The target was a helix-turn-helix transcriptional regulator from Fructilactobacillus sanfranciscensis. Its site was a surface of helices and connecting loops, where charged side chains lay among hydrophobic ones, and the binder was an antibody Fv.

Target sequence: MKEYPKDPEFKRFYDEEASKTELALAVKSLRDQFGLSQVEFAKLVGKTQPIISRIETGETNPSFKLLNEIADKTNKKIEIKFV

Starting Fv: VH: QVQLVQSGAEVKKPGSSVKVSCKASGGSISYYLISWVRQAPGQGLEYLGEVVATSDYINYNKKFKGRVTITADKSTSTAYMELSSLRSEDTAVYYCARYDLEGGPSGELIDYWGQGTMVTVSS VL: DVVMTQSPLSLPVTLGQPASISCRSSQSLVDSDGNNYLNWFQQRPGQSPRRLIYKASNRDSGVPDRFSGSGSGTDFTLKISRVEAEDVGVYYCMQTKGELPTFGQGTKLEIK

Structure prediction before any mutation:
Amino acid sequence: MKEYPKDPEFKRFYDEEASKTELALAVKSLRDQFGLSQVEFAKLVGKTQPIISRIETGETNPSFKLLNEIADKTNKKIEIKFV
Amino acid sequence: QVQLVQSGAEVKKPGSSVKVSCKASGGSISYYLISWVRQAPGQGLEYLGEVVATSDYINYNKKFKGRVTITADKSTSTAYMELSSLRSEDTAVYYCARYDLEGGPSGELIDYWGQGTMVTVSS
Amino acid sequence: DVVMTQSPLSLPVTLGQPASISCRSSQSLVDSDGNNYLNWFQQRPGQSPRRLIYKASNRDSGVPDRFSGSGSGTDFTLKISRVEAEDVGVYYCMQTKGELPTFGQGTKLEIK
């Protein structure tokens, strides 16, 4: 296994990609809970299917505001922990 | 238990409008897709449009472009469908439906349909 | 719009015998999660429709296990292993993959 990057610029890139992956999985997991297609989920949360797709593939790192909107429209709450 | 209760049957003249209500009793319309579907006598099901009250999402079947208006009132748990410029071919039973998807409270996978509202358009 | 085509449109069946209804879509109903977004509905005479199957193969709550759905992509099948008198009615497939849901024409199941 490769070590965690020590180059500051590569480290920042690595951390950003890991964050996108975790958020992508969280949104995909929420949609999976409802058993919805991307189109159906987009309707529920008041977005478009392309926006949902970009989040779920990791092409877009959703803002906390966007995540709160998704949570609000699905009657969910976001729990944040610092460990 | 959730029930979708629709407004009563209507007889209308051509060129007028009808507004059908759909009230969720024992449940809510929030966080669900509410659909409007019609069925002319002896015919199949035809999708009119849909609304998600909490996200303000509305979509219409383009076949009815400009003639269908769908709204929802979260405070009364009631959805509405209005069809304007009525014609004889609009004679049908109009249904509302709430699709309960797998993500709902434990084991609620059953869809809910209103009882239907007969709209008769005659001169 | 996604066009849904059912066959047969009329299906007379002897009580206790199996029934099979086909549904074809004009485009794939597979979504990014690998699921097929195809539902089956039953409408008994004089009643509102009732969903039987969601995501091609999952039975709704309270639906007897004699009903099963199968297929993927563009070809789907609803099967009834042993037809009972209460199964008389019209069966519809419906897709929810596209922006607007669309129904098949319906298959009228009758006891001969």

Numbering ran sequentially along each chain. Every structure and binding outcome was predicted from a modelled interface, and none was measured. Each mutant was built on, and compared with, the best design so far, called the template.

At the start, VL Asp31 and Asp33 formed salt bridges with target Arg31. VH Glu50 paired with target Lys43, against which VH Val52 and Tyr57 also rested.

The first mutant changed VL Asp31 to Ala in CDR-L1, and its predicted affinity was far lower than the template's. Besides its salt bridge, the aspartate had touched target Ser37 and hydrogen-bonded to the backbone of target Gln38. A methyl group could supply neither polar interaction, and no reliable binding pose emerged.

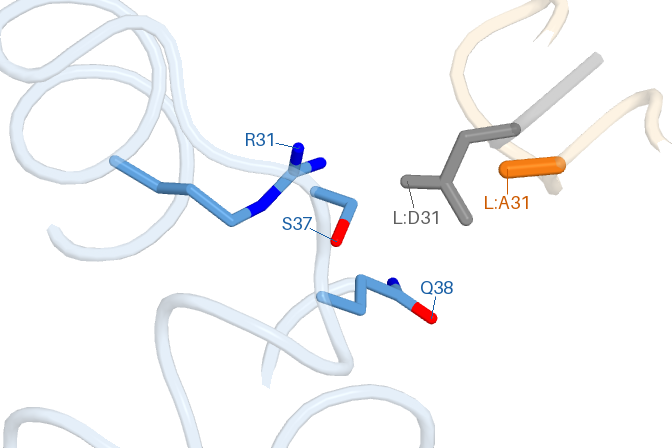
VL Asp31 to Ala is shown with target Arg31, Ser37 and Gln38, with the old side chain gray, the new one orange and target residues blue. These views use one predicted model apiece and draw its polar contacts as dashes; some don't hold up in repeat predictions, and the text doesn't count them.

When VH Thr54 to Gln was assessed in CDR-H2, the binder was predicted to perform about like the template. Threonine had grazed target Lys73, whereas the longer glutamine lay against it and hydrogen-bonded to target Asp72. The added contacts brought no clear benefit, and threonine stayed.

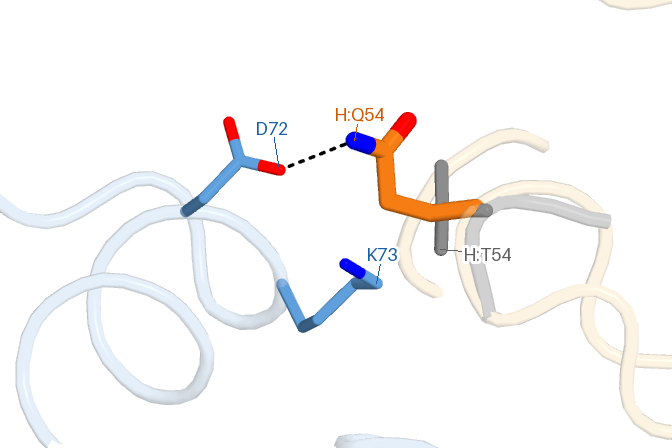
VH Thr54 to Gln is shown with target Asp72 and Lys73.

With VL Asp33 to Leu and VL Tyr37 to Leu, both in CDR-L1, the binder was expected to bind far less tightly. The aspartate had paired with target Arg31, while the tyrosine had rested on target Leu36 and Ser37 and hydrogen-bonded to their backbone. Leucine offered neither charge nor hydroxyl, but the mutant could not be placed confidently, and neither mutation could be blamed alone.

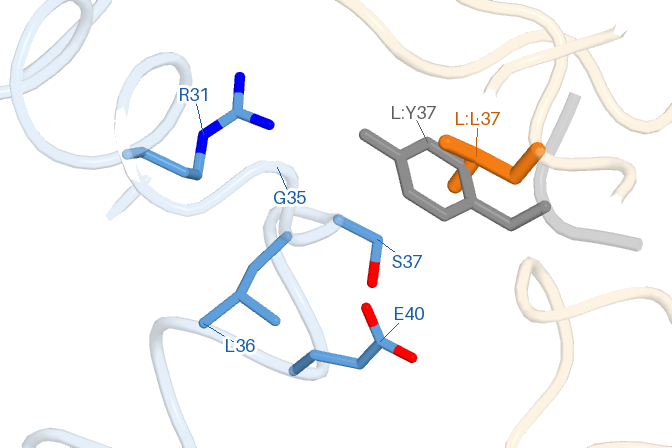
VL Tyr37 to Leu is shown with target Arg31, Gly35, Leu36, Ser37 and Glu40.

Per the model, binding after VH Tyr31 to Lys and VL Pro101 to Asp fell sharply. The CDR-H1 tyrosine had lain across target Lys73, Thr74 and Asn75, and the CDR-L3 proline had brushed target Lys43. Lost aromatic packing or a loosened loop might have been responsible, but the new pose was uncertain and the two effects could not be separated.

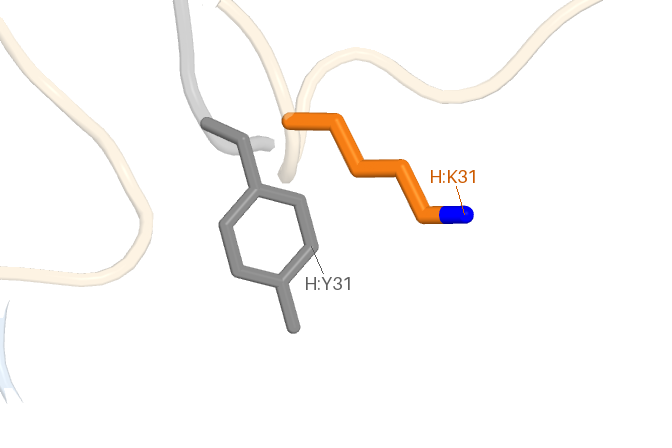
VH Tyr31 to Lys is shown with the old binder laid onto the new pose and no target residue close enough to draw.

For VL Asp31 to His, predicted affinity appeared far lower than the template's, and no dependable pose was found. Histidine could form hydrogen bonds, but its bulkier ring lacked the negative charge that had complemented target Arg31. The starting design remained the template.

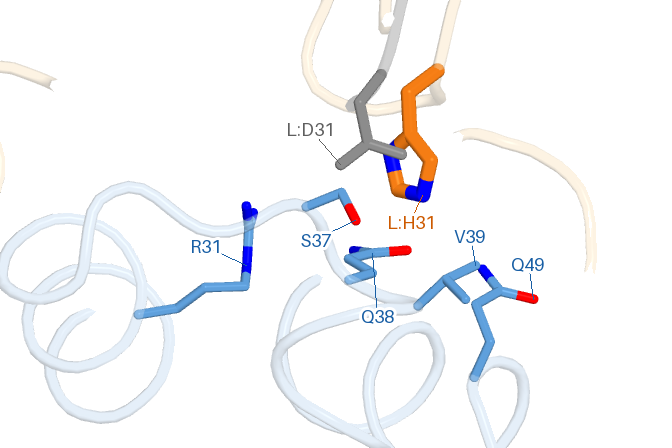
VL Asp31 to His is shown with target Arg31, Ser37, Gln38, Val39 and Gln49.

On assessment of VH Glu102 to Arg in CDR-H3, the binder was predicted to outperform the template. Glutamate had scarcely reached target Phe34, whereas arginine settled against it. A long side chain ending in a flat, positive group suits an aromatic neighbour, which may have explained the gain. This mutant became the template.

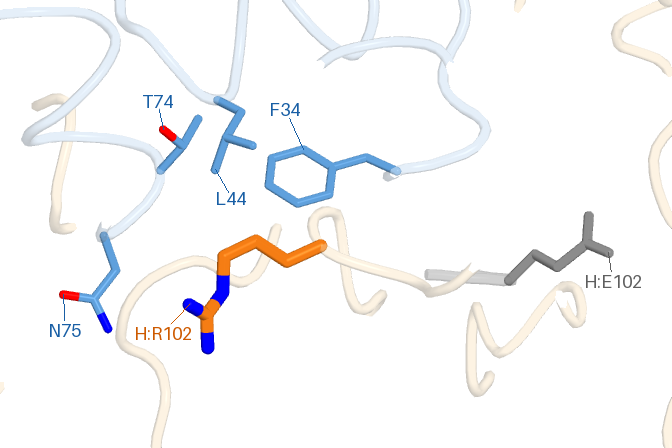
VH Glu102 to Arg is shown with target Phe34, Leu44, Thr74 and Asn75, with the old binder laid onto the new pose.

With VL Tyr37 to Trp, the binder was expected to bind about as tightly. Tryptophan preserved the template's packing against target Leu36, Ser37 and Glu40 but dropped the hydrogen bond to the Ser37 backbone. VL Asp31 lost its contacts, while VL Asp33 gained a salt bridge to target Lys28 and approached the like-charged target Asp32. Gains and losses may have cancelled, and the mutation was not kept.

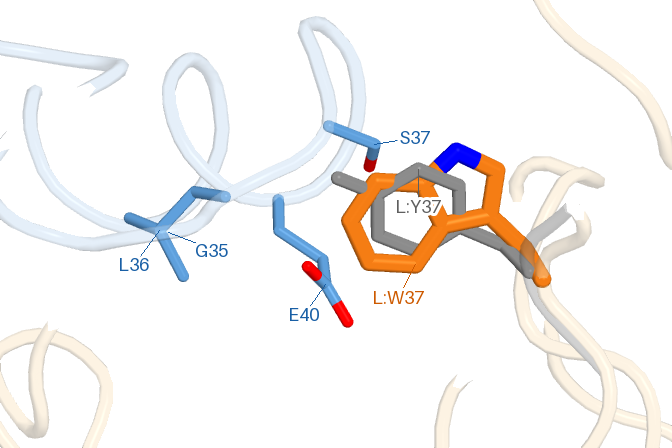
VL Tyr37 to Trp is shown with target Gly35, Leu36, Ser37 and Glu40.

In the model, binding after VL Asp31 to Asn moved steeply downward. Asparagine, similar in size but neutral, lost the salt bridge and backbone hydrogen bond and only skimmed target Ser37 and Gln38. VL Ser32 also lost its hydrogen bond to target Arg31. Together with alanine and histidine, this suggested that the carboxylate itself mattered in these templates.

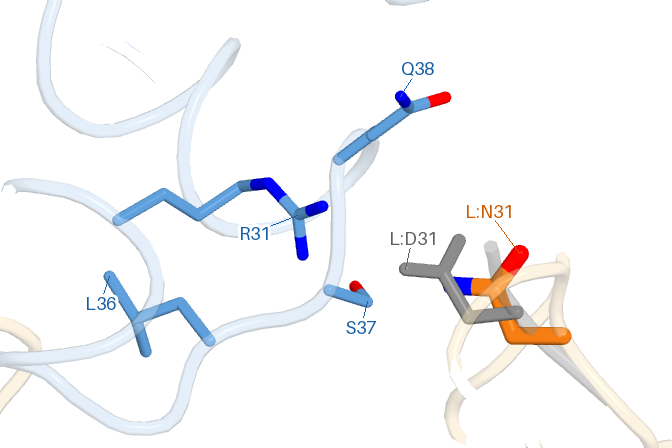
VL Asp31 to Asn is shown with target Arg31, Leu36, Ser37 and Gln38.

The VL Tyr37 to Gln mutant had a higher predicted affinity than the template. The contacts did not explain why. Glutamine gave up the ring's packing and hydrogen bond for glancing contact with target Ser37 and Glu40, and VL Asp33 drew near target Asp32. VL Asp31 even lost its contacts, so its salt bridge was apparently not required in every setting. The mutation joined VH Arg102 in the template.

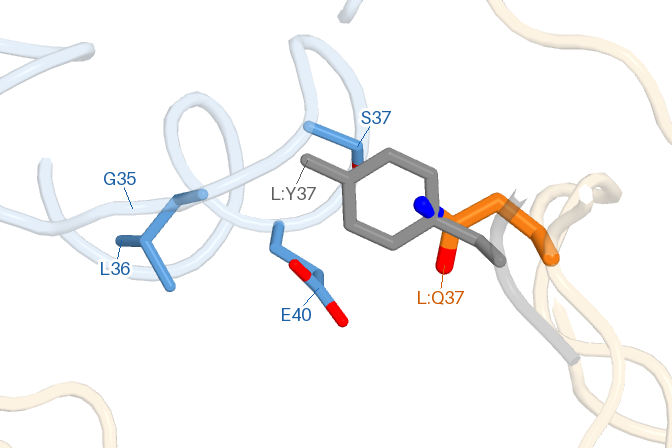
VL Tyr37 to Gln is shown with target Gly35, Leu36, Ser37 and Glu40.

When VH Ser55 to Glu was assessed in CDR-H2, the binder was predicted to underperform the template. Serine had hydrogen-bonded to the backbone of target Lys43 and nestled against target Val45 and Lys73. Glutamate, longer and lacking a hydroxyl donor, held no lasting contact. VH Tyr31, Glu50 and Leu101 also lost packing, suggesting that the disturbance spread.

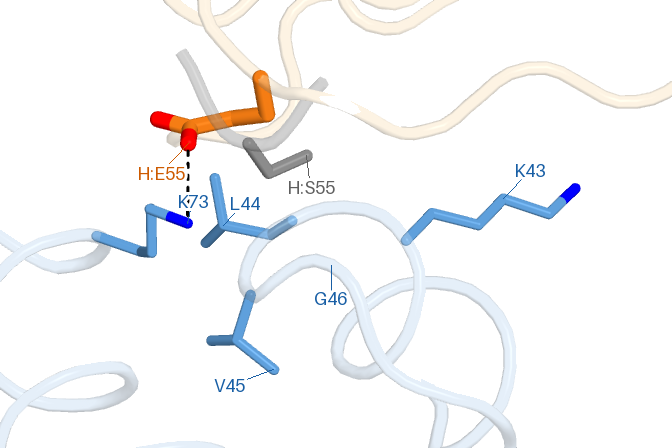
VH Ser55 to Glu is shown with target Lys43, Leu44, Val45, Gly46 and Lys73.

With VH Tyr32 to Leu in CDR-H1, binding was expected to be about as tight as before. Neither side chain engaged the target steadily, which probably explained the tolerance. Elsewhere, VH Tyr31 slipped off target Lys73 and VL Asp33 moved clear of target Asp32. The template was unchanged.

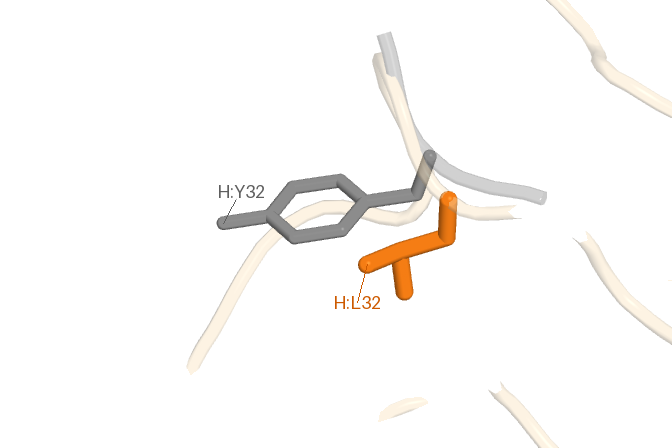
VH Tyr32 to Leu is shown with no target residue close enough to draw.

Modelled binding after VH Val52 to Tyr and VH Ser55 to Asp, both in CDR-H2, dropped far below the template's. Tyrosine leaned on target Leu44, whereas valine had met target Lys43, and aspartate retained none of serine's contacts. VH Tyr31 and Leu101 lost their packing against target Leu44 and Leu36, respectively. The acid at position 55 plausibly contributed, although neither mutation was tested alone.

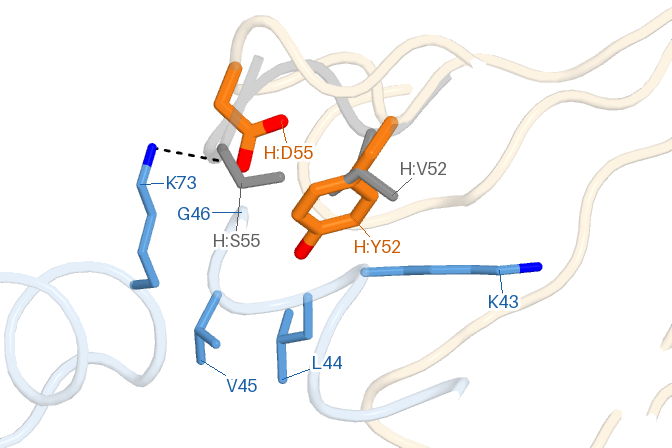
VH Ser55 to Asp and VH Val52 to Tyr are shown with target Lys43, Leu44, Val45, Gly46 and Lys73.

For VH Ser55 to Gln, computed affinity seemed lower than the template's. Glutamine contacted target Leu44 and Lys73 and hydrogen-bonded to the latter, but the bond to the target Lys43 backbone disappeared, as did the packing of VH Tyr31 against Lys73. Because a neutral replacement also fared worse, serine's small size and backbone bond were a likelier explanation than charge alone.

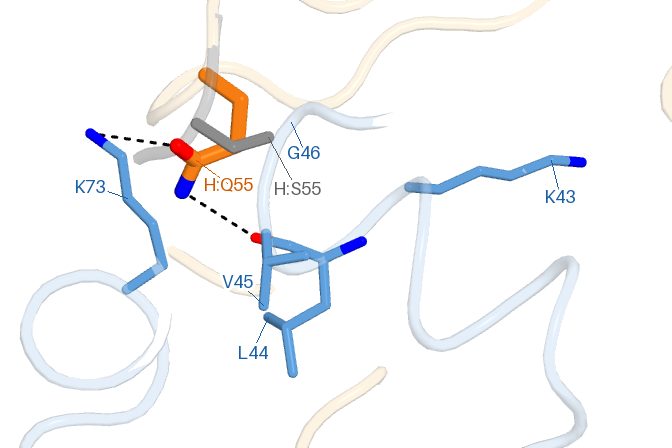
VH Ser55 to Gln is shown with target Lys43, Leu44, Val45, Gly46 and Lys73.

Assessed with VH Pro105 to Leu and VL Asp33 to Ser, the binder was predicted to fall short of the template. The CDR-H3 proline had just brushed target Gln33, while leucine lay against both Gln33 and Phe34. Serine replaced salt bridges to target Lys28 and Arg31 with a hydrogen bond to Arg31, and VL Asp31 regained contact with target Ser37. The lost charge pairing may have outweighed the new packing and the relief of repulsion from target Asp32, but the mutations were not separated.

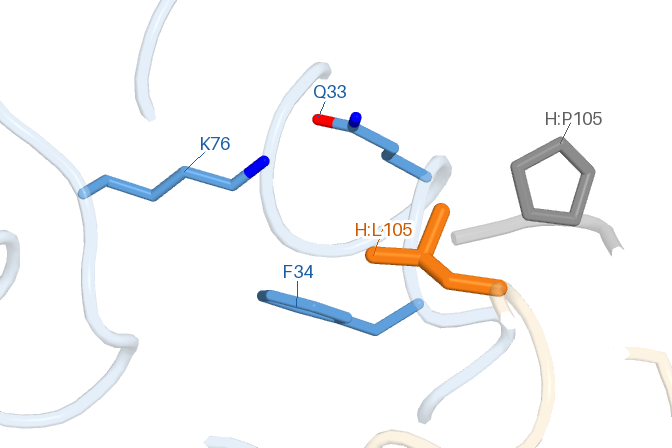
VH Pro105 to Leu is shown with target Gln33, Phe34 and Lys76, with the old binder laid onto the new pose.

With VH Thr54 to Leu and VL Gly98 to Gln, the binder was expected to bind more tightly. Leucine rested against target Lys73, which threonine had only grazed, while the CDR-L3 glutamine, like glycine, hardly met target Val39. VL Ser32 gained a hydrogen bond to target Gln38, although VH Tyr31, Glu50 and Ser55 lost some packing. Leucine may have suited the lysine's hydrocarbon stem, but glutamine at VH position 54 had also packed there without benefit, and neither mutation could be credited alone. Both were kept.

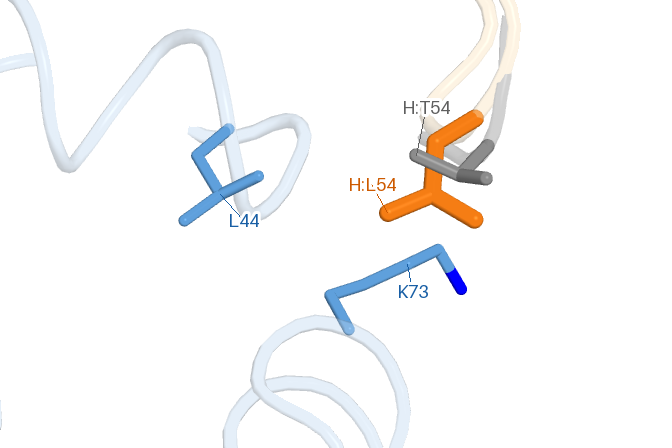
VH Thr54 to Leu is shown with target Leu44 and Lys73.

The best design thus combined VH Thr54 to Leu, VH Glu102 to Arg, VL Tyr37 to Gln and VL Gly98 to Gln. It was predicted to bind far better than the starting Fv, with a confidently modelled interface.

Final Fv: VH: QVQLVQSGAEVKKPGSSVKVSCKASGGSISYYLISWVRQAPGQGLEYLGEVVALSDYINYNKKFKGRVTITADKSTSTAYMELSSLRSEDTAVYYCARYDLRGGPSGELIDYWGQGTMVTVSS VL: DVVMTQSPLSLPVTLGQPASISCRSSQSLVDSDGNNQLNWFQQRPGQSPRRLIYKASNRDSGVPDRFSGSGSGTDFTLKISRVEAEDVGVYYCMQTKQELPTFGQGTKLEIK

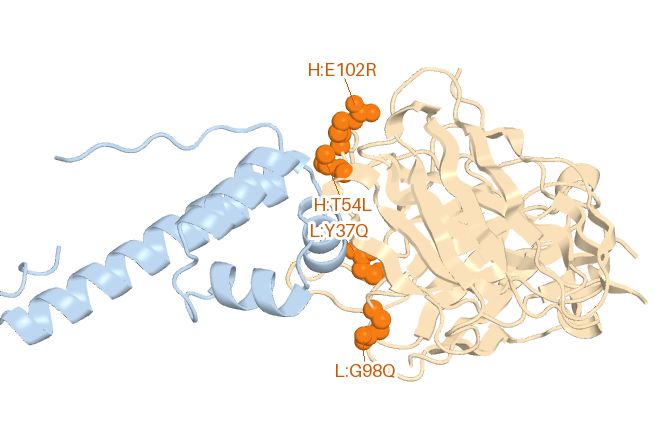
The whole final complex is shown with the target pale blue, the binder pale orange and the side chains that differ from the start as orange spheres.

Overall, the predictions favored a binder that surrounded target Lys43, with a salt bridge from VH Glu50, packing from VH Val52 and Tyr57, and a hydrogen bond from the backbone of VL Glu99. The small hydroxyl side chain of VH Ser55 reached that lysine's backbone. Hydrophobic side chains covered the nearby surface: VH Tyr31 on target Leu44, VH Leu101 on target Leu36 and Leu44, and VH Leu54 on target Lys73. CDR-L1 supplied polar partners, with VL Asp33 pairing with target Lys28 and Arg31 and VL Ser32 bonding to target Gln38.

The predictions also favored arginine at VH 102, glutamine at VL 37 and aspartate at VL 31, although none was among the final design's main contacts and the aspartate was tested only alongside VL Tyr37. They argued against removing the CDR-L1 acids, placing larger or acidic side chains at VH 55, and assuming that extra contacts would by themselves improve a design.